The target was a bacterial NIPSNAP domain-containing protein, and the sequence used may represent a single domain of it. Its binding site spanned helices and neighbouring strands, with a patch of nonpolar side chains bordered by polar and charged groups.

Target sequence: MIIVHETFICKPGNASKLAKLFKEVMADAPEFLNILTDMTGAFNRVIIQSKFDNLAAYEKRINQYMENTAEVKEMKAKMQGYHDLYLSGSREIYQVW

Starting design, a minibinder of 63 residues: SFNVPGLRLKSDDPEDIAIWRRLLEKQRKAFRKLDPDAPDDDESFAEWLKYYGSFFGLILLSN

Computed backbone of the complex, before any changes:
Amino acid sequence: MIIVHETFICKPGNASKLAKLFKEVMADAPEFLNILTDMTGAFNRVIIQSKFDNLAAYEKRINQYMENTAEVKEMKAKMQGYHDLYLSGSREIYQVW
Amino acid sequence: SFNVPGLRLKSDDPEDIAIWRRLLEKQRKAFRKLDPDAPDDDESFAEWLKYYGSFFGLILLSN
């Protein structure tokens, strides 16, 4: 099992807005675990936390999202302008023992 | 290429390596298409990925 973190460093004041957007968009995704924001430590962070059986399952899910299904079209519409909320991001993938 | 700074895979499994190469290749193609004025080198690609390398970035920028 792998855990994927996609971490976003938001512009000041935008973290809660981005977190709410991601929670709405990811609510029904089977891989979805949590949306996390900083309570302490580094400021303005939003993390999308997801799980997959392995890296092959992760690739399969990415390929599904690249298809122009009704689910993906709705997601694209909700996500318009989301790039304006953050400054940079990263992806960290962890192996679960 | 899979030698992008900060994106090196730590698995020796050939299947994992192949998957990771395919994912980076998709992202590199998007980089070249959407930022053609940037130099085509690993440092420029790594910098582009900091902004557009997210899962949603790949999906939203691919058409």
């Amino acid at each position: 099992m792998i855990i994927v973190h996609e971490t976003f460093i938001c512009k000041p004041g935008n973290a809660s807005k981005l977190a709410k957007l991601f929670k709405e968009v990811m609510a029904d995704a089977p891989e979805f675990l949590n949306i996390l924001t900083d309570m302490t430590g580094a400021f303005n962070r939003v993390i999308i936390q997801s799980k997959f059986d392995n890296l092959a399952a992760y690739e399969k899910r990415i390929n599904q999202y690249m298809e122009n299904t009704a689910e993906v079209k709705e997601m694209k519409a909700k996500m318009q302008g989301y790039h304006d909320l953050y400054l940079s991001g990263s992806r960290e993938i962890y192996q679960v023992w | 290429s899979f030698n992008v700074p900060g994106l090196r895979l730590k698995s020796d499994d050939p299947e994992d390596i192949a998957i990771w190469r395919r994912l980076l290749e998709k992202q590199r193609k998007a980089f070249r298409k959407l930022d053609p004025d940037a130099p085509d080198d690993d440092e420029s690609f790594a910098e582009w990925l900091k902004y557009y390398g997210s899962f949603f970035g790949l999906i939203l920028l691919s058409n």

All structures and effects on binding described here were computed, not measured, and may be mistaken.

At the start, the binder's first helix lay along target residues L55 to M66, and its second met the target around H83 to G89. Its third helix reached the nonpolar patch, which included target F22, M26 and M79. Each mutant was made from the best design so far and compared with it.

The mutation F55→P changed a third-helix residue that touched target I62 and Y65 and hydrogen-bonded through its backbone to target E6. Predicted binding was essentially unchanged, and the starting design was kept. Proline, which has no backbone NH, lost the hydrogen bond but still touched the same residues, suggesting that the aromatic ring was dispensable.

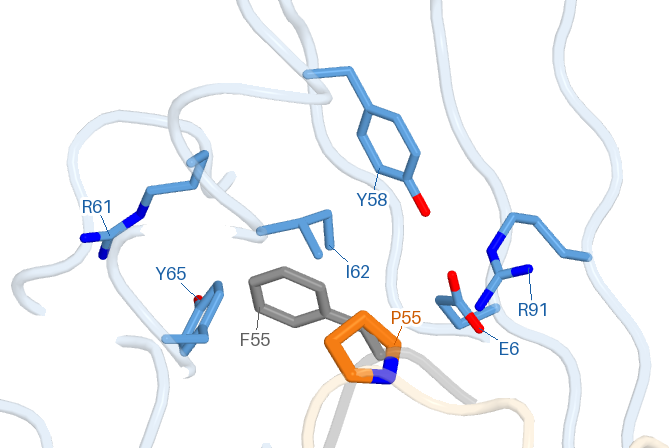
F55→P near target E6, I62 and Y65, with the old side chain in gray, the new one in orange and target residues in blue. The close-ups each come from a single predicted structure, whose polar contacts are dashed; the text goes by what most predictions agree on, which may be fewer bonds.

In the first helix, L23→I altered a leucine resting against target Y58, E59 and I62. The mutant ranked higher and became the best design so far. Isoleucine kept the same neighbours, while binder W20 and Q27 gained contacts with target R91 and some contacts around binder positions 52 to 54 disappeared. Branching closer to the backbone may have seated the helix more snugly.

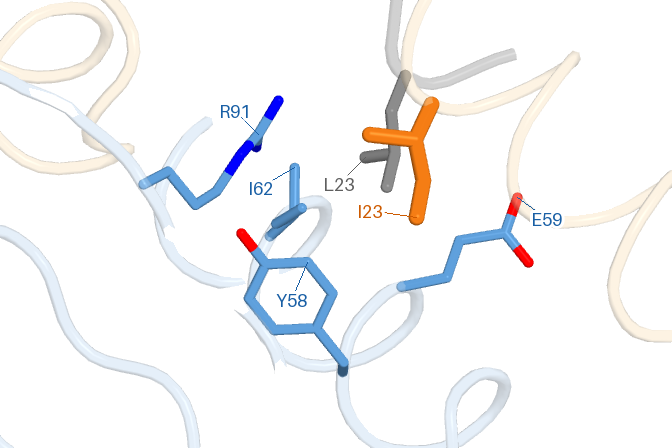
L23→I among target Y58, E59, I62 and R91.

Y51→T, F56→D and I59→F were made together. In the second helix, Y51 had touched and hydrogen-bonded to target H83 and Y86; in the third, F56 had filled the nonpolar patch and I59 had met target Y65, V72 and K76. Predicted binding was reduced. The binder shifted, T51 kept only a backbone hydrogen bond to target Y86, and neither D56 nor F59 held a steady contact. The cost of burying aspartate's charge was a plausible cause, though no mutation was isolated.

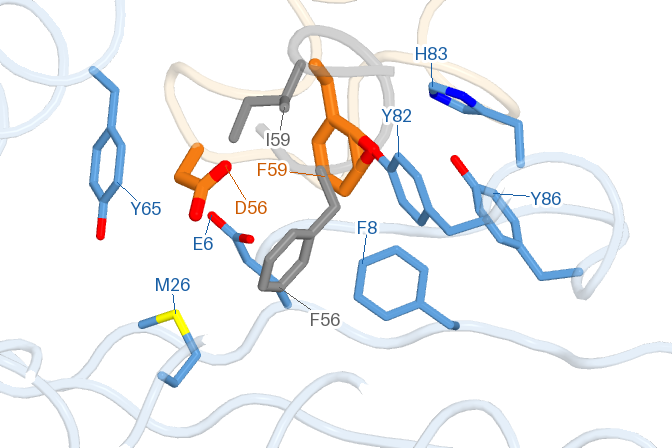
F56→D and I59→F near target M26, Y65 and Y82, with the old binder laid onto the new pose.

R22→Y replaced a first-helix arginine that formed a salt bridge with target E59. This mutant ranked far lower. Tyrosine still leaned against the glutamate but could not complement its charge, which suggested that the pairing of charges mattered more than contact alone.

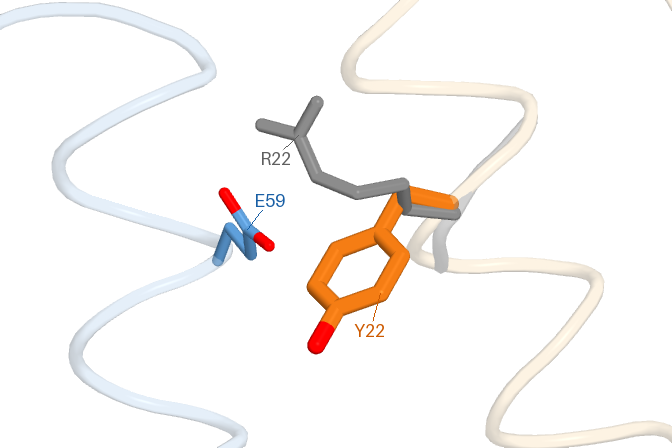
R22→Y beside target E59.

Nearby, W20→Y exchanged a tryptophan that lay against target R91 and I93. The mutant was predicted to bind worse. Tyrosine hydrogen-bonded to the arginine and still reached the isoleucine, but its smaller ring probably covered this strand surface less well.

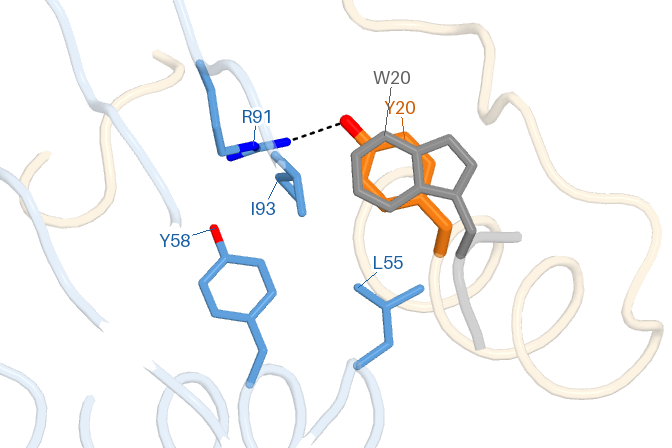
W20→Y with target L55, Y58, R91 and I93.

I23→M put an unbranched side chain where isoleucine touched target Y58, E59 and I62. The modelled interface deteriorated. Methionine retained only target Y58, and binder W20 and Q27 lost their hold on target R91. A long, flexible chain seemed a poorer fit for this spot.

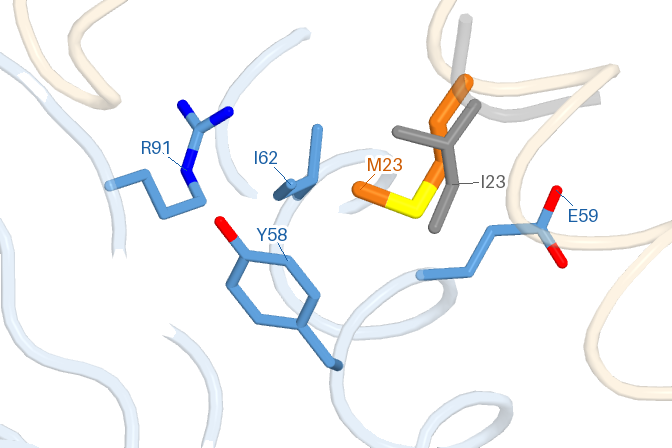
I23→M among target Y58, E59, I62 and R91.

Another mutant combined W20→Y, I23→V and N63→Y. Binder W20 had contacted target R91 and I93, I23 had contacted target Y58, E59 and I62, and the binder's terminal N63 had only grazed target K76. The combination ranked lower. Y20 hydrogen-bonded to target R91 but lost I93, V23 no longer reached target I62, and Y63 remained peripheral. W20→Y had already been unfavourable alone, so any added cost of the shorter valine was uncertain.

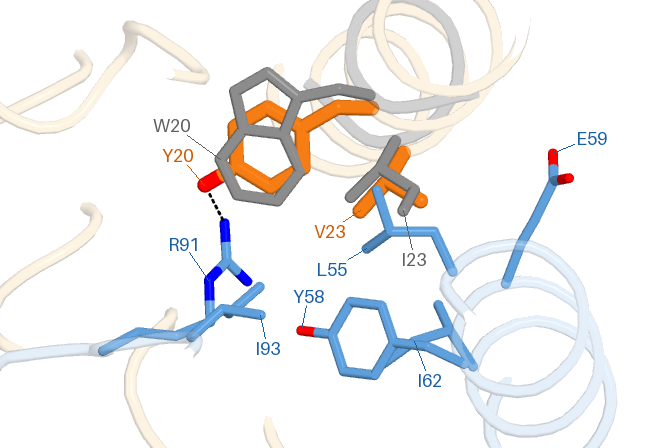
I23→V and W20→Y near target Y58, I62, R91 and I93.

K50→T, F55→K and F56→V spanned the second and third helices. K50 had shared a backbone hydrogen bond with target G89, F55 had touched target E6, Y58, I62 and Y65, and F56 had occupied the nonpolar patch. Predicted binding was greatly reduced. The binder moved, leaving T50 and K55 with only glancing contacts and V56 with none that persisted. Losing so much nonpolar surface may have unseated it, although the individual effects could not be separated.

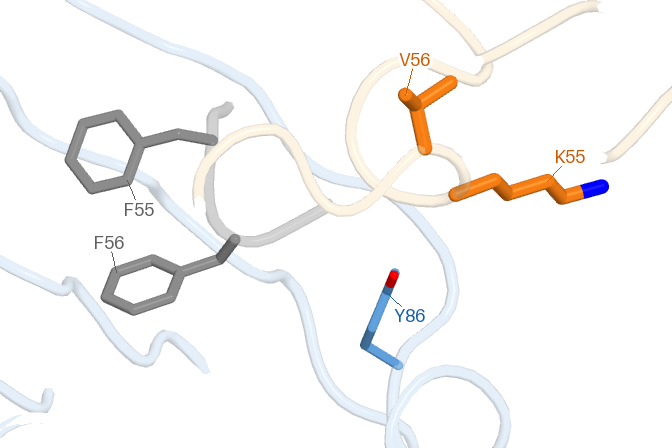
F56→V and F55→K with target Y86, the old binder superimposed on the new pose.

G57→D added a side chain to a third-helix glycine whose backbone hydrogen-bonded to target Y82. Predicted binding improved, and the mutation was carried forward alongside L23→I. Aspartate hydrogen-bonded to target Y82 and H83, while binder Y52 regained contact with target H83 and binder S54 its bond to target Y82. The short carboxylate appeared well placed to accept hydrogen bonds from these polar rings.

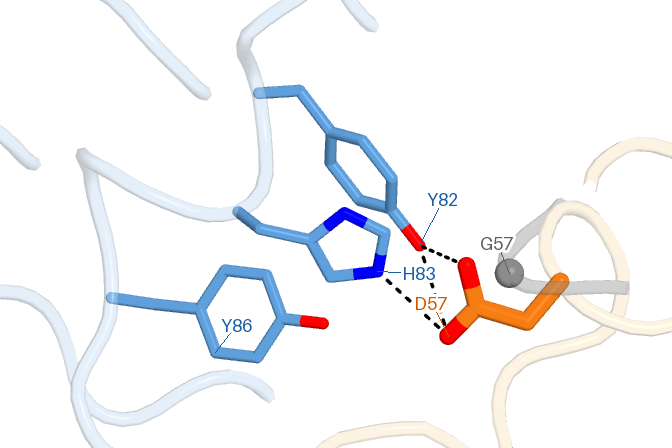
G57→D beside target Y82, H83 and Y86.

L7→N, F55→A and F56→L came as a set. L7, in a loop, had no lasting target contact; F55 had touched target I62 and Y65, and F56 had met target F22, V25, M26, I48 and M79. The mutant ranked higher and became the best design so far, with all three mutations retained. N7 stayed off the interface, A55 preserved its predecessor's contacts, and L56 nestled against target F22, M26, Y65 and M79. Binder K26 also gained a salt bridge to target E59 and a hydrogen bond to target N63. Smaller, still nonpolar side chains may have let the helices settle, but no single mutation could be credited.

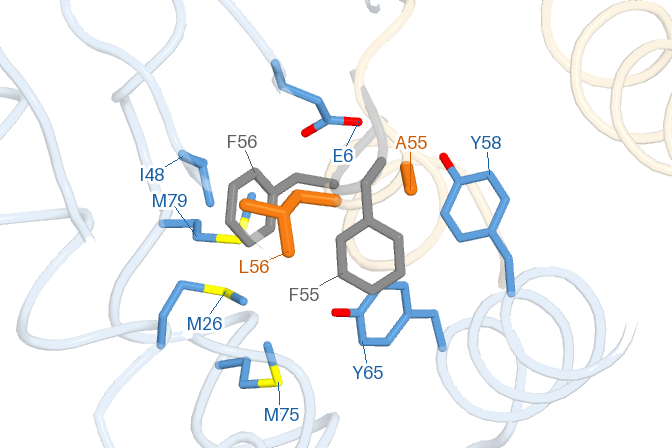
F56→L and F55→A near target E6, M26, Y65 and M79.

In this background, I23→L restored the starting residue where isoleucine met target Y58, E59 and I62. The mutant was predicted to bind far worse. Leucine lost target E59, and farther away binder L56 lost target M26 and binder I59 lost target V72. Since the two side chains are isomers, shape was the likely cause, perhaps through its effect on how the whole binder sat.

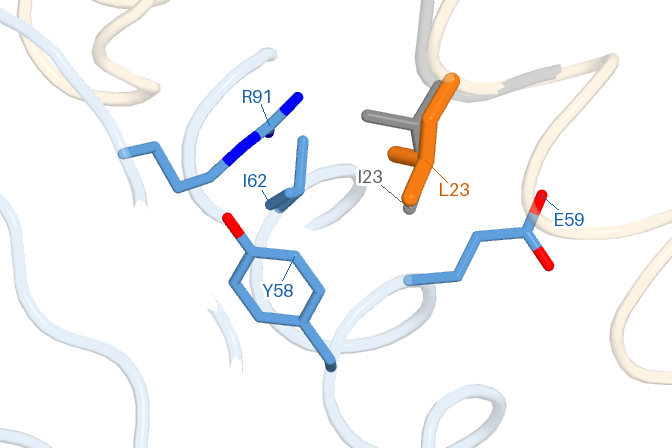
I23→L among target Y58, E59, I62 and R91.

I23→M was also made in this background, replacing the same contacts with target Y58, E59 and I62. The modelled interface deteriorated sharply. Methionine merely brushed target R91, and binder K26 lost its hydrogen bond to target N63. As before, being nonpolar did not seem sufficient at this position.

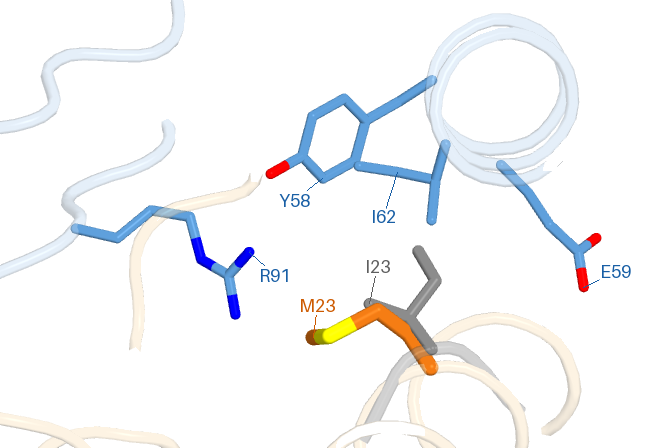
I23→M with target Y58, E59, I62 and R91.

Y51→F removed the hydroxyl from a tyrosine that hydrogen-bonded to the backbone of target H83 and lay against target H83, Y86 and L87. The mutant ranked about the same and was not carried forward. Phenylalanine lost that bond but kept the ring contacts and the backbone hydrogen bond to target Y86, implying that the hydroxyl added little.

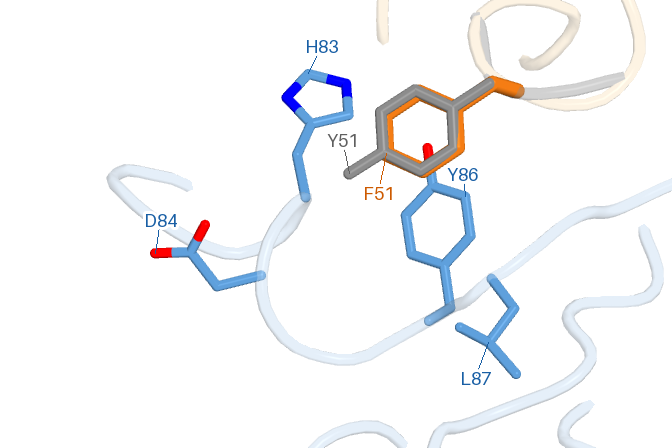
Y51→F beside target H83, Y86 and L87.

K50→R, A55→V and L60→K were introduced together. K50 and A55 had made backbone hydrogen bonds to target G89 and E6 respectively, A55 had also touched target I62 and Y65, and L60, in the third helix, had rested on target K76, M79 and Y82. This mutant ranked far lower. The backbone bonds survived and V55 additionally reached target Y58, while K60 abandoned the leucine's partners for target H83. Lost nonpolar contact at position 60 was a likely contributor, though crowding by valine could not be excluded.

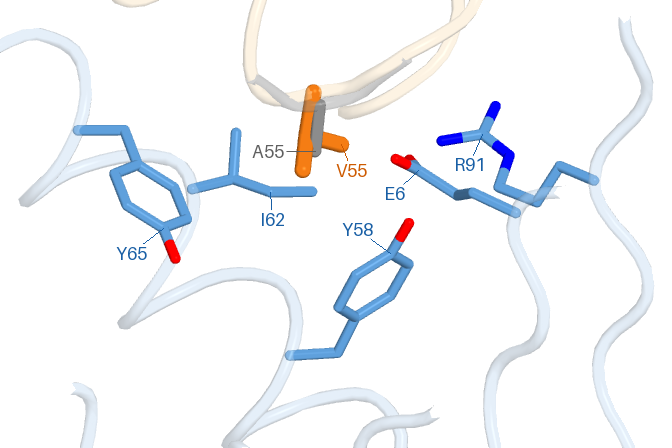
A55→V near target E6, Y58, I62 and Y65.

R22→M, K26→R and D57→A changed charged residues of the binder. R22 and K26 had paired with target E59, K26 had also contacted target N63 and M66, and D57 had hydrogen-bonded to target Y82 and H83. Predicted binding was reduced. R26 preserved the lysine's interactions, whereas M22 had no stable contact and A57 scarcely reached target Y82. The polar interactions lost at positions 22 and 57 were therefore the likelier explanation.

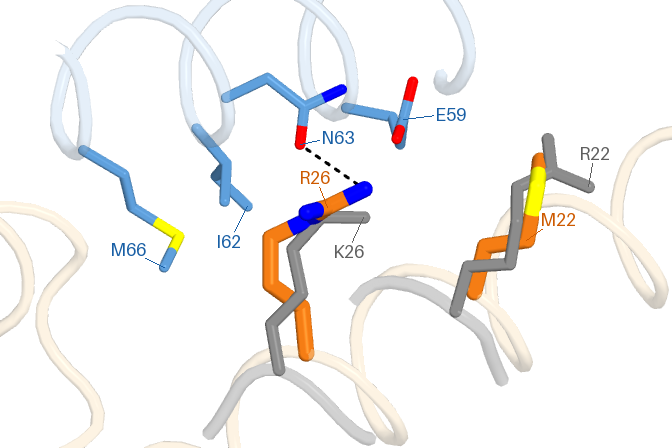
K26→R and R22→M near target E59, N63 and M66.

I23→F substituted an aromatic ring for the isoleucine lying against target Y58, E59 and I62. The mutant was predicted to bind worse. Phenylalanine touched target I62 and R91 instead, and binder W20 and Q27 lost their contacts with that arginine. The ring was probably too bulky to sit where isoleucine had.

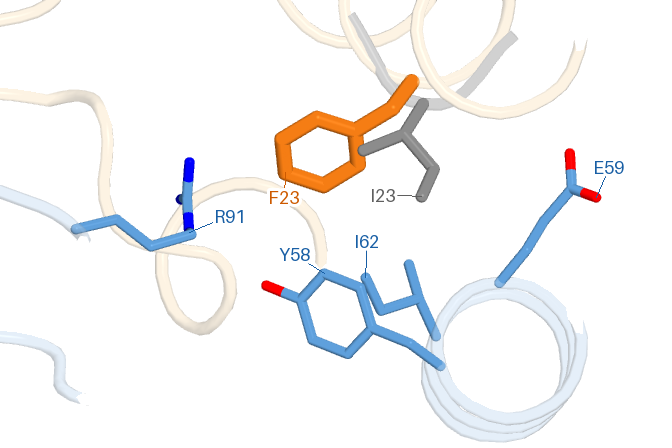
I23→F among target Y58, E59, I62 and R91.

W20→Y, Y51→T and D57→L altered each of the binder's helices. W20 had covered target R91 and I93, Y51 had lain against target H83, Y86 and L87, and D57 had bonded to target Y82 and H83. The modelled interface deteriorated greatly. Y20 only skimmed its partners, T51 retained just target Y86, and L57 touched target F8 and Y82 without hydrogen bonds. Losses at the separate sites probably added up.

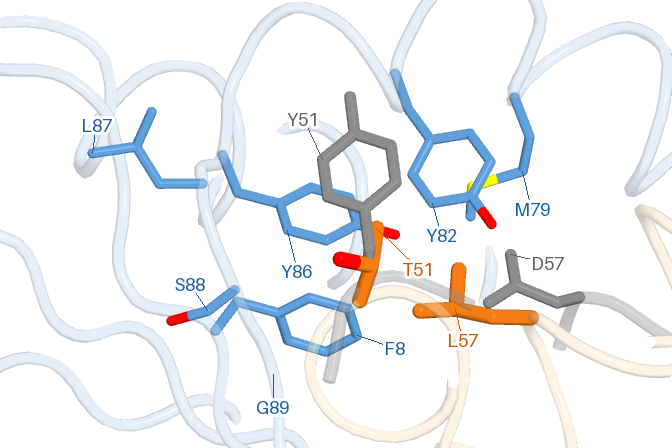
Y51→T and D57→L near target F8, Y82, Y86 and L87.

L60→E placed an acidic side chain where leucine contacted target K76, M79 and Y82. The mutant ranked lower. Glutamate kept only target Y82 and formed no salt bridge with target K76. Like the earlier mutant with lysine here, it suggested that this surface preferred a nonpolar partner.

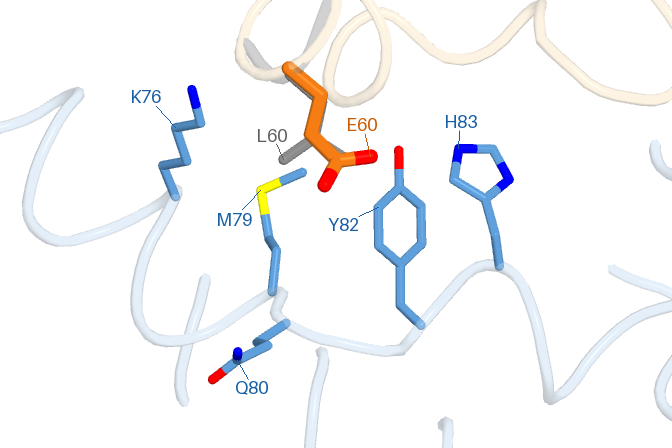
L60→E beside target K76, M79 and Y82.

D57→K reversed the charge of the residue that hydrogen-bonded to target Y82 and H83. Predicted binding was sharply reduced. Lysine lost those bonds and lay against target F8 instead. A long hydrogen-bond donor apparently could not stand in for a short acceptor, consistent with the lower ranks of the mutants carrying alanine or leucine here.

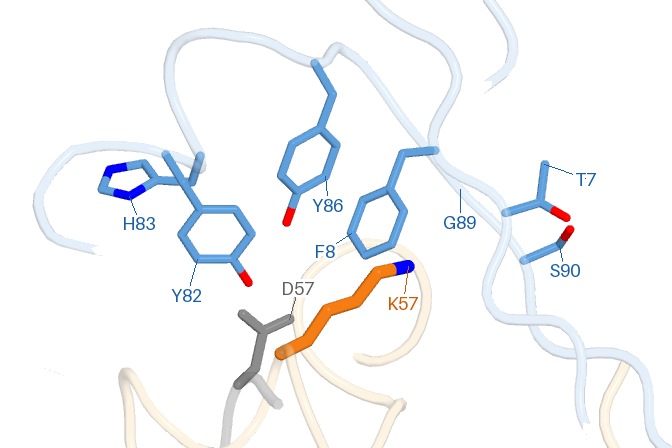
D57→K near target F8, Y82 and H83.

The best design overall carried L7→N, L23→I, F55→A, F56→L and G57→D. It ranked far higher than the start, and its interface was predicted with confidence.

Final sequence: SFNVPGNRLKSDDPEDIAIWRRILEKQRKAFRKLDPDAPDDDESFAEWLKYYGSALDLILLSN

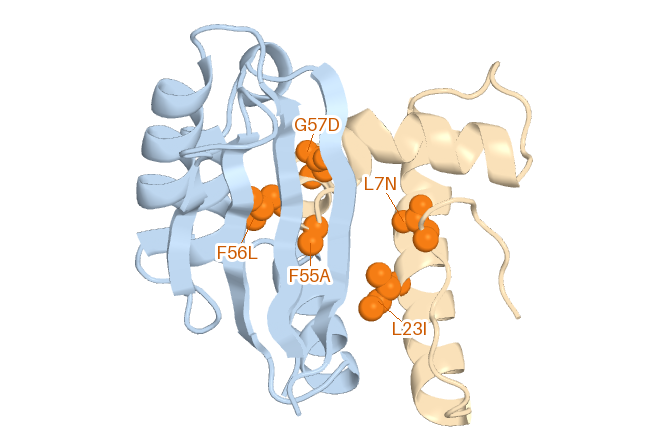
The whole final complex, with the target in pale blue, the binder in pale orange and the side chains that differ from the start as orange spheres.

Against this target, the predictions favoured a binder whose first helix matched both shape and charge. Position 23 called for isoleucine against target Y58, E59 and I62, ahead of leucine, methionine and phenylalanine. Tryptophan at 20 suited target R91 and I93, and positive side chains at 22 and 26 paired with target E59, the evidence being clearest for arginine at 22. In the second helix, an aromatic ring at 51 served against target H83, Y86 and L87, with or without a hydroxyl.

In the third helix, the predictions favoured aspartate at 57 for target Y82 and H83, and nonpolar side chains such as leucine at 56 and 60 around target M79. Position 55 did not need a large ring, although alanine there and leucine at 56 were supported only as part of a combination. The changes to avoid were reshaping position 23, shrinking the ring at 20, removing the positive charge at 22, reversing the charge at 57, and placing a charge at 60 or, less certainly, at 56.